Mutating a nanobody against archaeal Cas2

The target was the CRISPR-associated endoribonuclease Cas2 from Archaea: GSHMYVIVVYDVNVERVNRVHKLLKTYLFWRQNSVFEGELSKAQLYELEMRLKRIVKEDDSVLIYIFPGKNFDLHVVGRDKSPVEMII

The starting nanobody, numbered sequentially along its chain, was: EVQLVESGGGLVKPGGSLRLSCAASGFKVREALLFWFRQAPGKEREFVSAIAIGGPTFYADSVKGRFTISRDNAKNSLYLQMNSLRAEDTAVYYCVTVLSRSGRIYEYWGQGTLVTVSS

In silico complex, binder last:
Amino acid sequence: GSHMYVIVVYDVNVERVNRVHKLLKTYLFWRQNSVFEGELSKAQLYELEMRLKRIVKEDDSVLIYIFPGKNFDLHVVGRDKSPVEMII
Amino acid sequence: EVQLVESGGGLVKPGGSLRLSCAASGFKVREALLFWFRQAPGKEREFVSAIAIGGPTFYADSVKGRFTISRDNAKNSLYLQMNSLRAEDTAVYYCVTVLSRSGRIYEYWGQGTLVTVSS
């Protein structure tokens, strides 16, 4: 329908990690370690990504898995440490 | 220390069923994002299924309704029940996890188990 299930896994510098955690907590449920998940609309996901981009720096990595999509979609904010890069 | 070991692959006729298992060690499956991927000969690896830490499950369109992902936290294992198998399901199937530990992202793949669907 109009909502997606989103899973966020992150590796963010200690200087910024509390801000990322606090931001994600307003949209998603914290599970364990650096993982959040939950249902978001397309508008909420877009807003979350824009806010993350304002916090995250070049040395950070935020992986956003989005279900359903054709397979699944992966959006990356910051450095790409994606599992799909290991296919090659 | 982290290991994923797939089993249960084999030769099966179209319309048949198989159950794949993935024994995990070095982490708890209840704390991890877990996937099944597959790779057919001469093709790129493709997503099959996922189970989120909170429990929701997801499937590629090509397998939805035929495959079921599940986990057993007590046995620390991930499963893929594959029903109504088709020739195009022939592939090496991989168990995969993405872990976040000490603020770092780690990705682990098993060695794979071969599923062959043929007359």
């Amino acid at each position: 329908g109009s909502h997606m299930y989103v899973i966020v896994v992150y590796d963010v510098n200690v200087e910024r990690v509390n801000r990322v955690h606090k931001l994600l907590k307003t949209y998603l449920f914290w599970r364990q370690n650096s993982v959040f998940e939950g249902e978001l609309s397309k508008a909420q996901l877009y807003e979350l990504e824009m806010r993350l981009k304002r916090i995250v720096k070049e040395d950070d990595s935020v992986l956003i898995y989005i279900f359903p999509g054709k397979n699944f979609d992966l959006h990356v904010v910051g450095r790409d440490k994606s599992p799909v890069e290991m296919i090659i | 220390e982290v290991q994923l070991v797939e089993s249960g692959g084999g030769l099966v006729k179209p319309g048949g069923s198989l159950r794949l298992s993935c024994a995990a060690s070095g982490f708890k499956v209840r704390e991890a994002l877990l996937f099944w991927f597959r790779q057919a000969p001469g093709k790129e690896r493709e997503f099959v299924s996922a189970i989120a830490i909170g429990g929701p499950t997801f499937y590629a369109d090509s397998v939805k309704g035929r495959f079921t992902i599940s986990r057993d936290n007590a046995k620390n294992s991930l499963y893929l029940q594959m029903n109504s198998l088709r020739a195009e399901d022939t592939a090496v199937y991989y168990c995969v996890t993405v872990l976040s530990r000490s603020g770092r992202i780690y990705e682990y793949w098993g060695q794979g188990t071969l599923v062959t669907v043929s007359s």

Every structure and every effect on binding described here was computed, and none was measured.

The first mutant carried P56N in the nanobody's CDR2, where the proline rested against target Y5. It ranked lower than the starting design, which remained the parent sequence. The mutant could not be placed reliably on the target, so its contacts were unknown, but a polar amide may have suited the tyrosine less than the proline ring did.

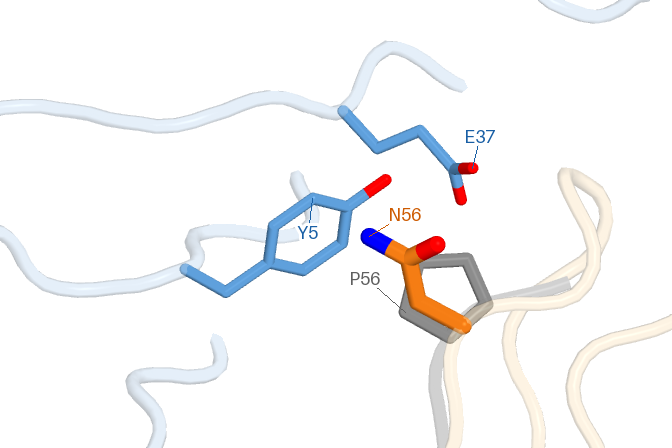
P56N is shown with target Y5 and E37, with the old side chain in gray, the new one in orange and target residues in blue. These views use one predicted model apiece and draw its polar contacts as dashes; only those that persist from model to model count as bonds in the text.

Nearby in CDR2, F58V replaced a phenylalanine that lay against target Y5 and F67. This mutant was expected to be a much weaker binder and was dropped. No trustworthy model of the complex emerged, though valine was plausibly too short to span the two aromatic rings.

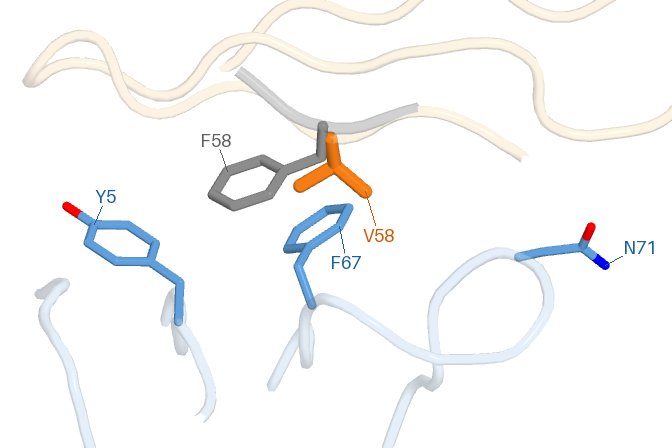
F58V is overlaid on the earlier design's pose, beside target Y5, F67 and N71.

In CDR3, L99F changed a leucine that had no consistent contact with Cas2. The mutation was predicted to boost binding and entered the parent sequence. The new ring only grazed target V9, too little to explain the gain.

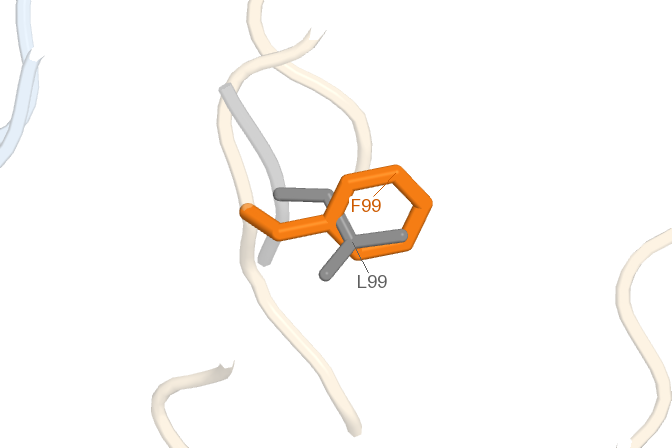
L99F is shown with no target residue close enough to be drawn.

F58N put an asparagine in place of the ring that met target Y5 and F67. The mutant ranked far lower, and phenylalanine stayed. Its position on Cas2 was uncertain, but a small polar group probably could not replace a broad nonpolar face.

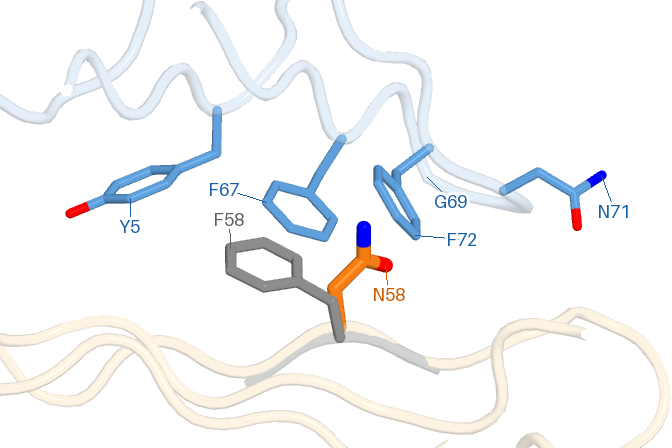
F58N is laid onto the earlier design's pose, near target Y5, F67, N71 and F72.

A52L enlarged a CDR2 alanine that also touched target Y5. It was predicted to diminish binding sharply and was not kept. No dependable binding geometry was found. One reading is that the alanine's methyl group already filled the available space, leaving no room for leucine.

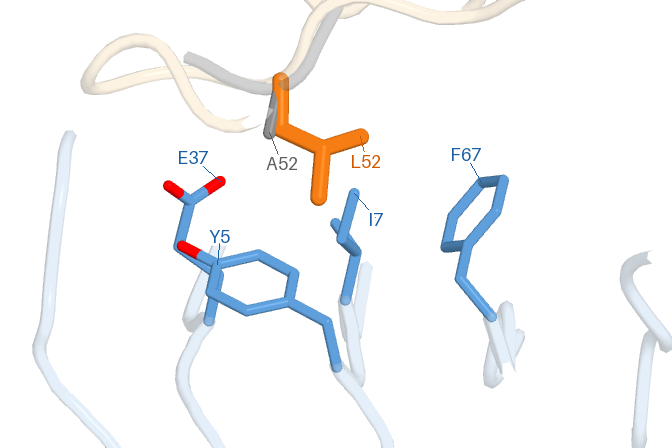
A52L is superimposed on the earlier design's pose, among target Y5, I7, E37 and F67.

With F58G, the side chain lying on target Y5 and F67 was removed altogether. A much weaker binder was expected, so the parent sequence stood. The complex could not be modelled with confidence. Glycine presumably gave up the aromatic packing, and it may also have loosened the backbone.

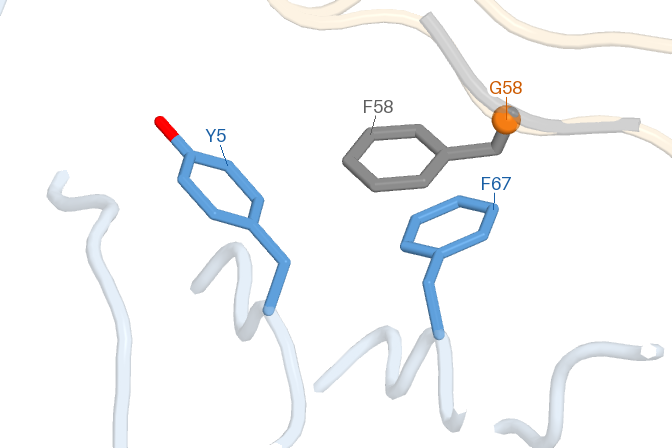
F58G is placed on the earlier design's pose, facing target Y5 and F67.

R104S shortened a CDR3 arginine that only brushed target D11. The mutant ranked about level with the parent sequence and was not adopted. Serine made the same glancing contact, which suggested that the arginine's positive charge had contributed little, despite the acidic residue nearby.

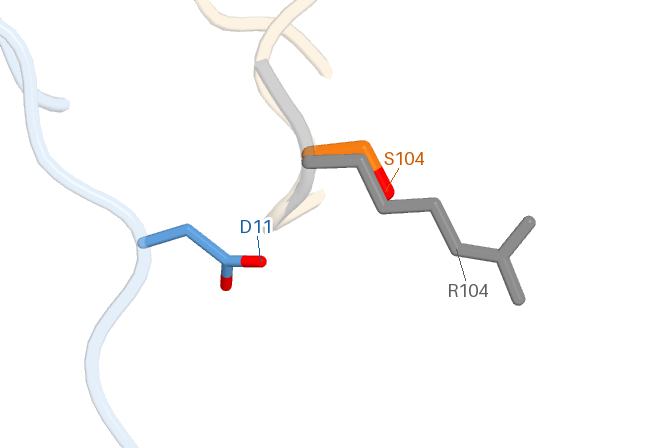
R104S is shown next to target D11.

In CDR1, L33I exchanged a leucine nestled against target I7 and Y65 for its isomer. This mutant was expected to be a stronger binder and became the parent sequence. Isoleucine kept both partners, and the backbone of nanobody E31 gained a hydrogen bond to target Q32. Branching closer to the main chain may have settled the loop in a more favorable shape.

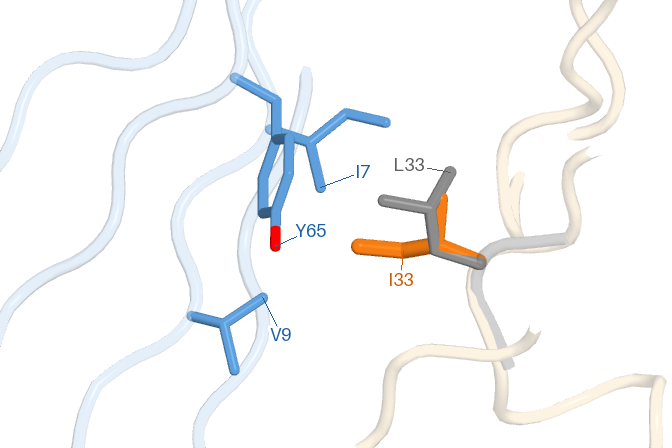
L33I is shown with target I7, V9 and Y65.

P56N was then tried in the presence of L99F and L33I, again replacing the proline on target Y5. It was predicted to diminish binding and was set aside. The asparagine still reached Y5, but the hydrogen bond from nanobody E31 to target Q32 disappeared. Proline's value may therefore have lain partly in its rigidity, with effects beyond its own contact.

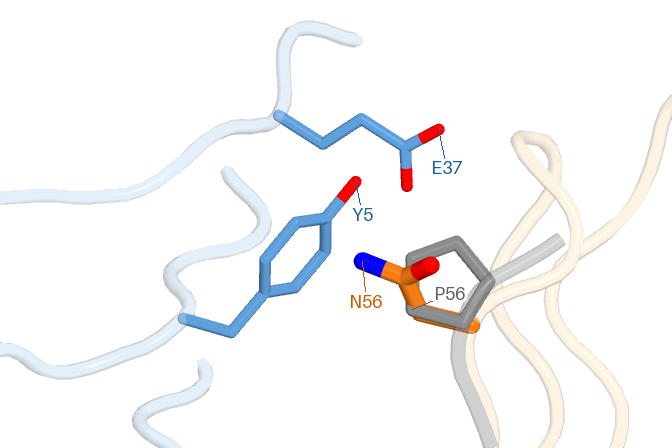
P56N is shown in the updated parent sequence, near target Y5 and E37.

S100H altered a CDR3 serine that sat against target S34 and hydrogen-bonded through its backbone to target N33. The mutant ranked far lower and was discarded. Its placement was too uncertain to assign contacts, although an imidazole ring may have been hard to accommodate so close to this target loop.

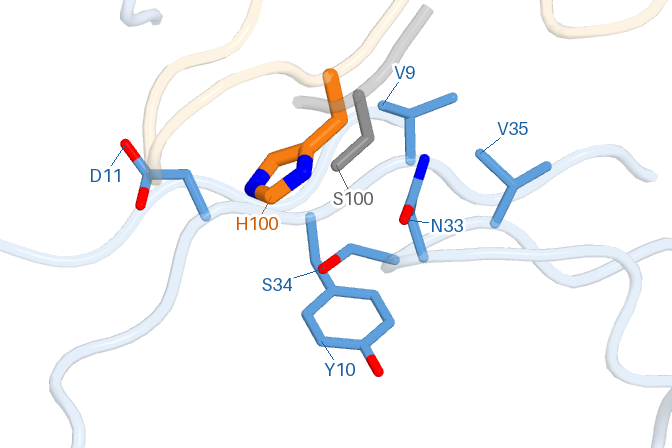
S100H is shown with target V9, Y10, D11, N33, S34 and V35.

S100T added a methyl group to the same serine beside target N33 and S34. Predicted binding was essentially unchanged, and serine was retained. Threonine touched target V9, S34 and V35 and hydrogen-bonded to the S34 backbone, while the bond to N33 was gone. A small hydroxyl-bearing residue seemed to fit, with gains and losses roughly cancelling.

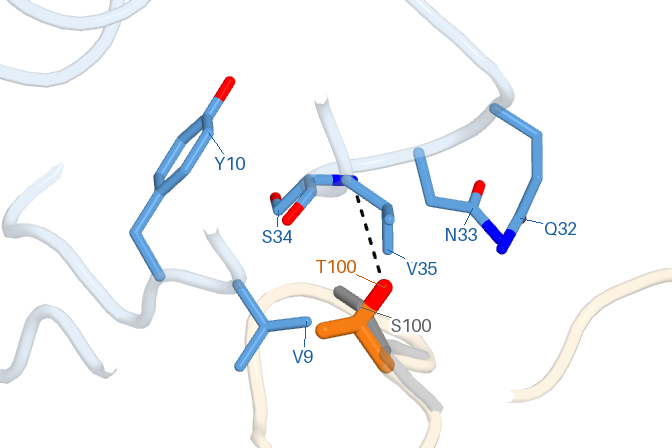
S100T is shown among target V9, N33, S34 and V35.

Toward the end of CDR3, Y108H replaced a tyrosine with no lasting contact to the target. The mutant ranked higher, and the histidine was carried forward. It formed no persistent contact either, so the contacts left this improvement unexplained.

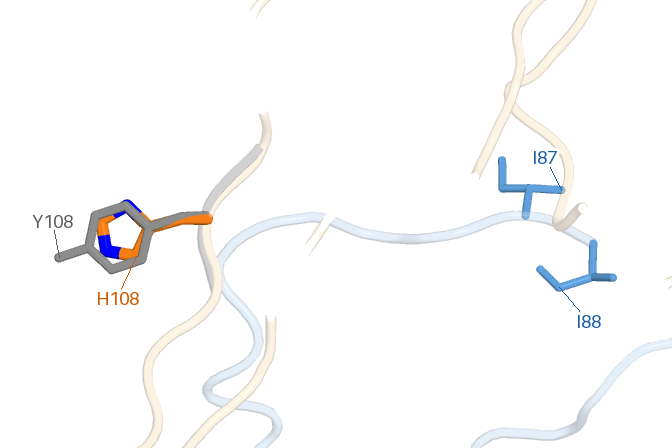
Y108H is shown with target I87 and I88.

F58K offered target Y5 and F67 a lysine in place of the phenylalanine they had touched. The mutation was predicted to diminish binding greatly and was rejected. It yielded no reliable bound arrangement. A long charged chain had now fared as poorly as valine, asparagine and glycine, which pointed to a need for a large nonpolar side chain, probably an aromatic one.

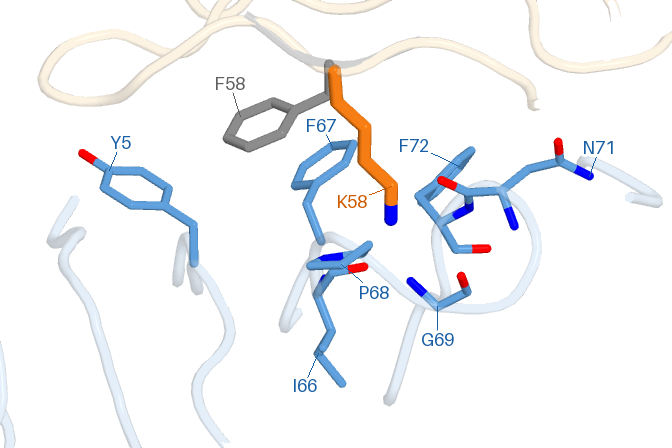
F58K is overlaid on the earlier design's pose, with target residues including Y5, F67, N71 and F72.

E107R reversed the charge of a CDR3 glutamate that hydrogen-bonded to target S82 and leaned on target P83. The result was expected to be a stronger binder, and it took over as the parent sequence. Arginine formed a salt bridge with target D80, lay against target L63 and I88, and hydrogen-bonded to the I88 backbone. Nanobody F35 and F37 also picked up target I88, and F37 gained target I87, while nanobody I33 lost target Y65 and nanobody W109 lost target V84. The long cationic side chain probably both complemented D80 and helped gather the target's C-terminal tail against the nanobody.

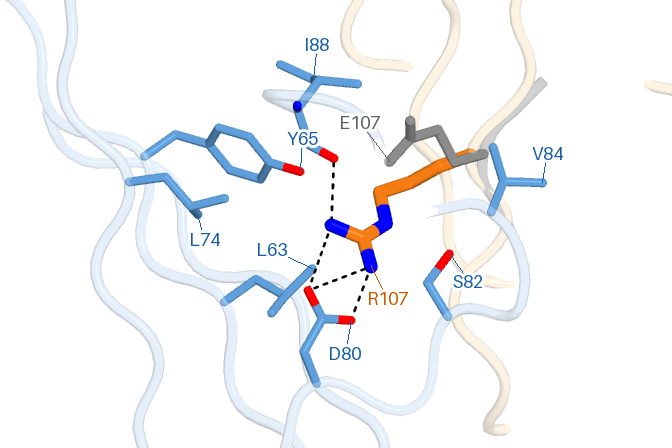
E107R is shown with target L63, D80, S82 and I88.

R107Y then substituted tyrosine for the arginine that engaged target L63, D80 and I88. This mutant ranked far lower, so arginine remained. Tyrosine rested on target S82 and P83 instead, with neither the salt bridge nor the backbone hydrogen bond. Nanobody F35 and F37 lost target I88, and nanobody V98 lost target Y65. Bulk alone apparently could not hold the tail as the guanidinium group had.

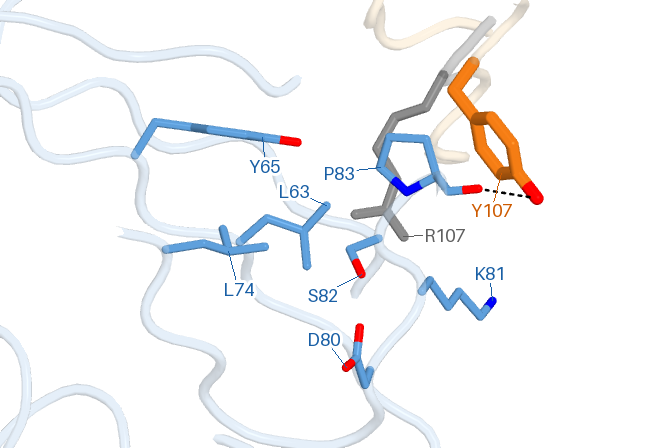
R107Y is shown with target L63, D80, S82 and P83.

S100H returned in the current parent sequence, where the serine touched target S34, hydrogen-bonded to that residue's backbone, and used its own backbone to bond to target Q32 and N33. The mutant was expected to be a weaker binder and was not kept. Histidine preserved the N33 bond, pressed against N33 and S34, and bonded to the backbone of target Y10, but the bonds to Q32 and S34 were lost. Elsewhere, nanobody I33, A52 and R107 gained contact with target Y65, I7 and S82, respectively. The added packing seemingly did not make up for serine's close polar fit.

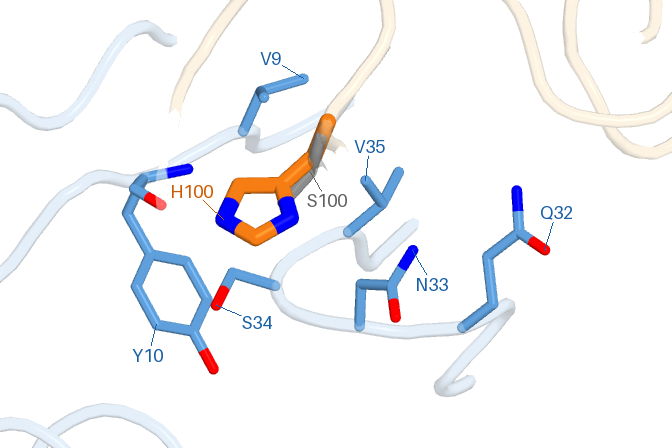
S100H is shown in the later parent sequence, beside target Y10, Q32, N33 and S34.

I53L moved the branch point of a CDR2 isoleucine that lay on target R31 and V35 and hydrogen-bonded through its backbone to target E37. The ranking hardly moved, and the parent sequence was kept. Leucine reproduced all these interactions, while nanobody I33 regained target Y65 and nanobody A52 lost target Y5. Either isomer appeared to supply enough nonpolar surface here.

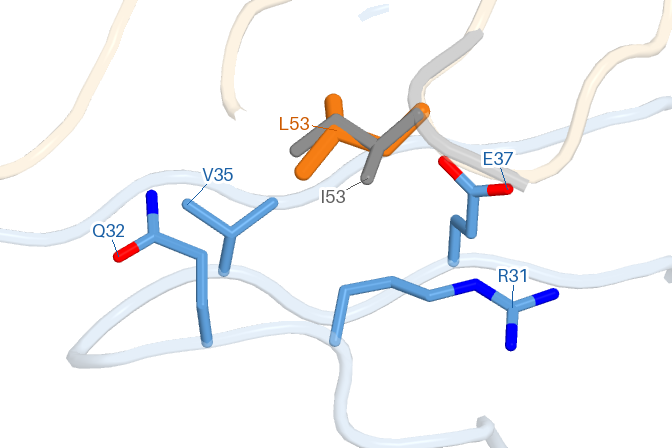
I53L is shown with target R31, Q32, V35 and E37.

The best design overall combined L33I, L99F, E107R and Y108H. It ranked far higher than the starting nanobody, and its interface was predicted with confidence. Its sequence was: EVQLVESGGGLVKPGGSLRLSCAASGFKVREAILFWFRQAPGKEREFVSAIAIGGPTFYADSVKGRFTISRDNAKNSLYLQMNSLRAEDTAVYYCVTVFSRSGRIYRHWGQGTLVTVSS

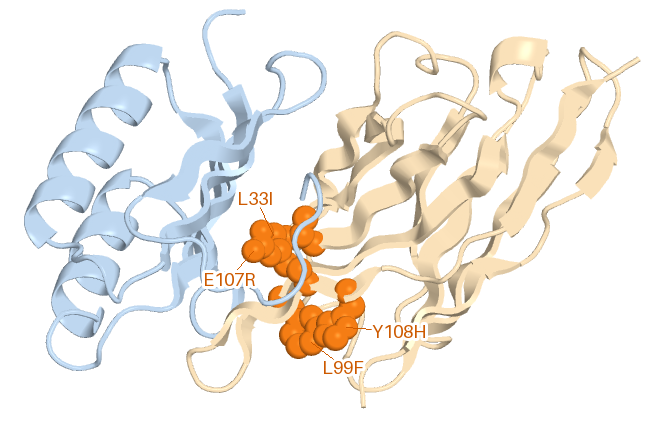
The whole final complex is shown with Cas2 in pale blue, the nanobody in pale orange and the side chains that differ from the start as orange spheres.

Taken together, the predictions favored a binder that covered the nonpolar faces of the Cas2 strands with closely fitted side chains. Around target Y5 and F67, that meant phenylalanine at nanobody position 58, a rigid proline at 56 and a small alanine at 52. Isoleucine was preferred to leucine at 33, against target I7, whereas either served at 53. Nanobody F47, on target F67, N71 and F72, and nanobody I105, on target V9, Y10, D11 and L63, also carried the modelled interface, though neither was varied.

At the target's loops, the predictions favored specific polar partners. Nanobody position 100 suited a small serine or threonine beside target S34. Position 107 did best as an arginine, pairing with target D80 and reaching target I88, while nanobody F35, F37 and W109 cradled the tail. Nanobody F99 and H108 were favored too, for reasons the contacts did not reveal. The changes to avoid, by these predictions, were small, polar or charged replacements at 58, asparagine at 56, bulky residues such as leucine at 52 or histidine at 100, and tyrosine in place of the arginine at 107.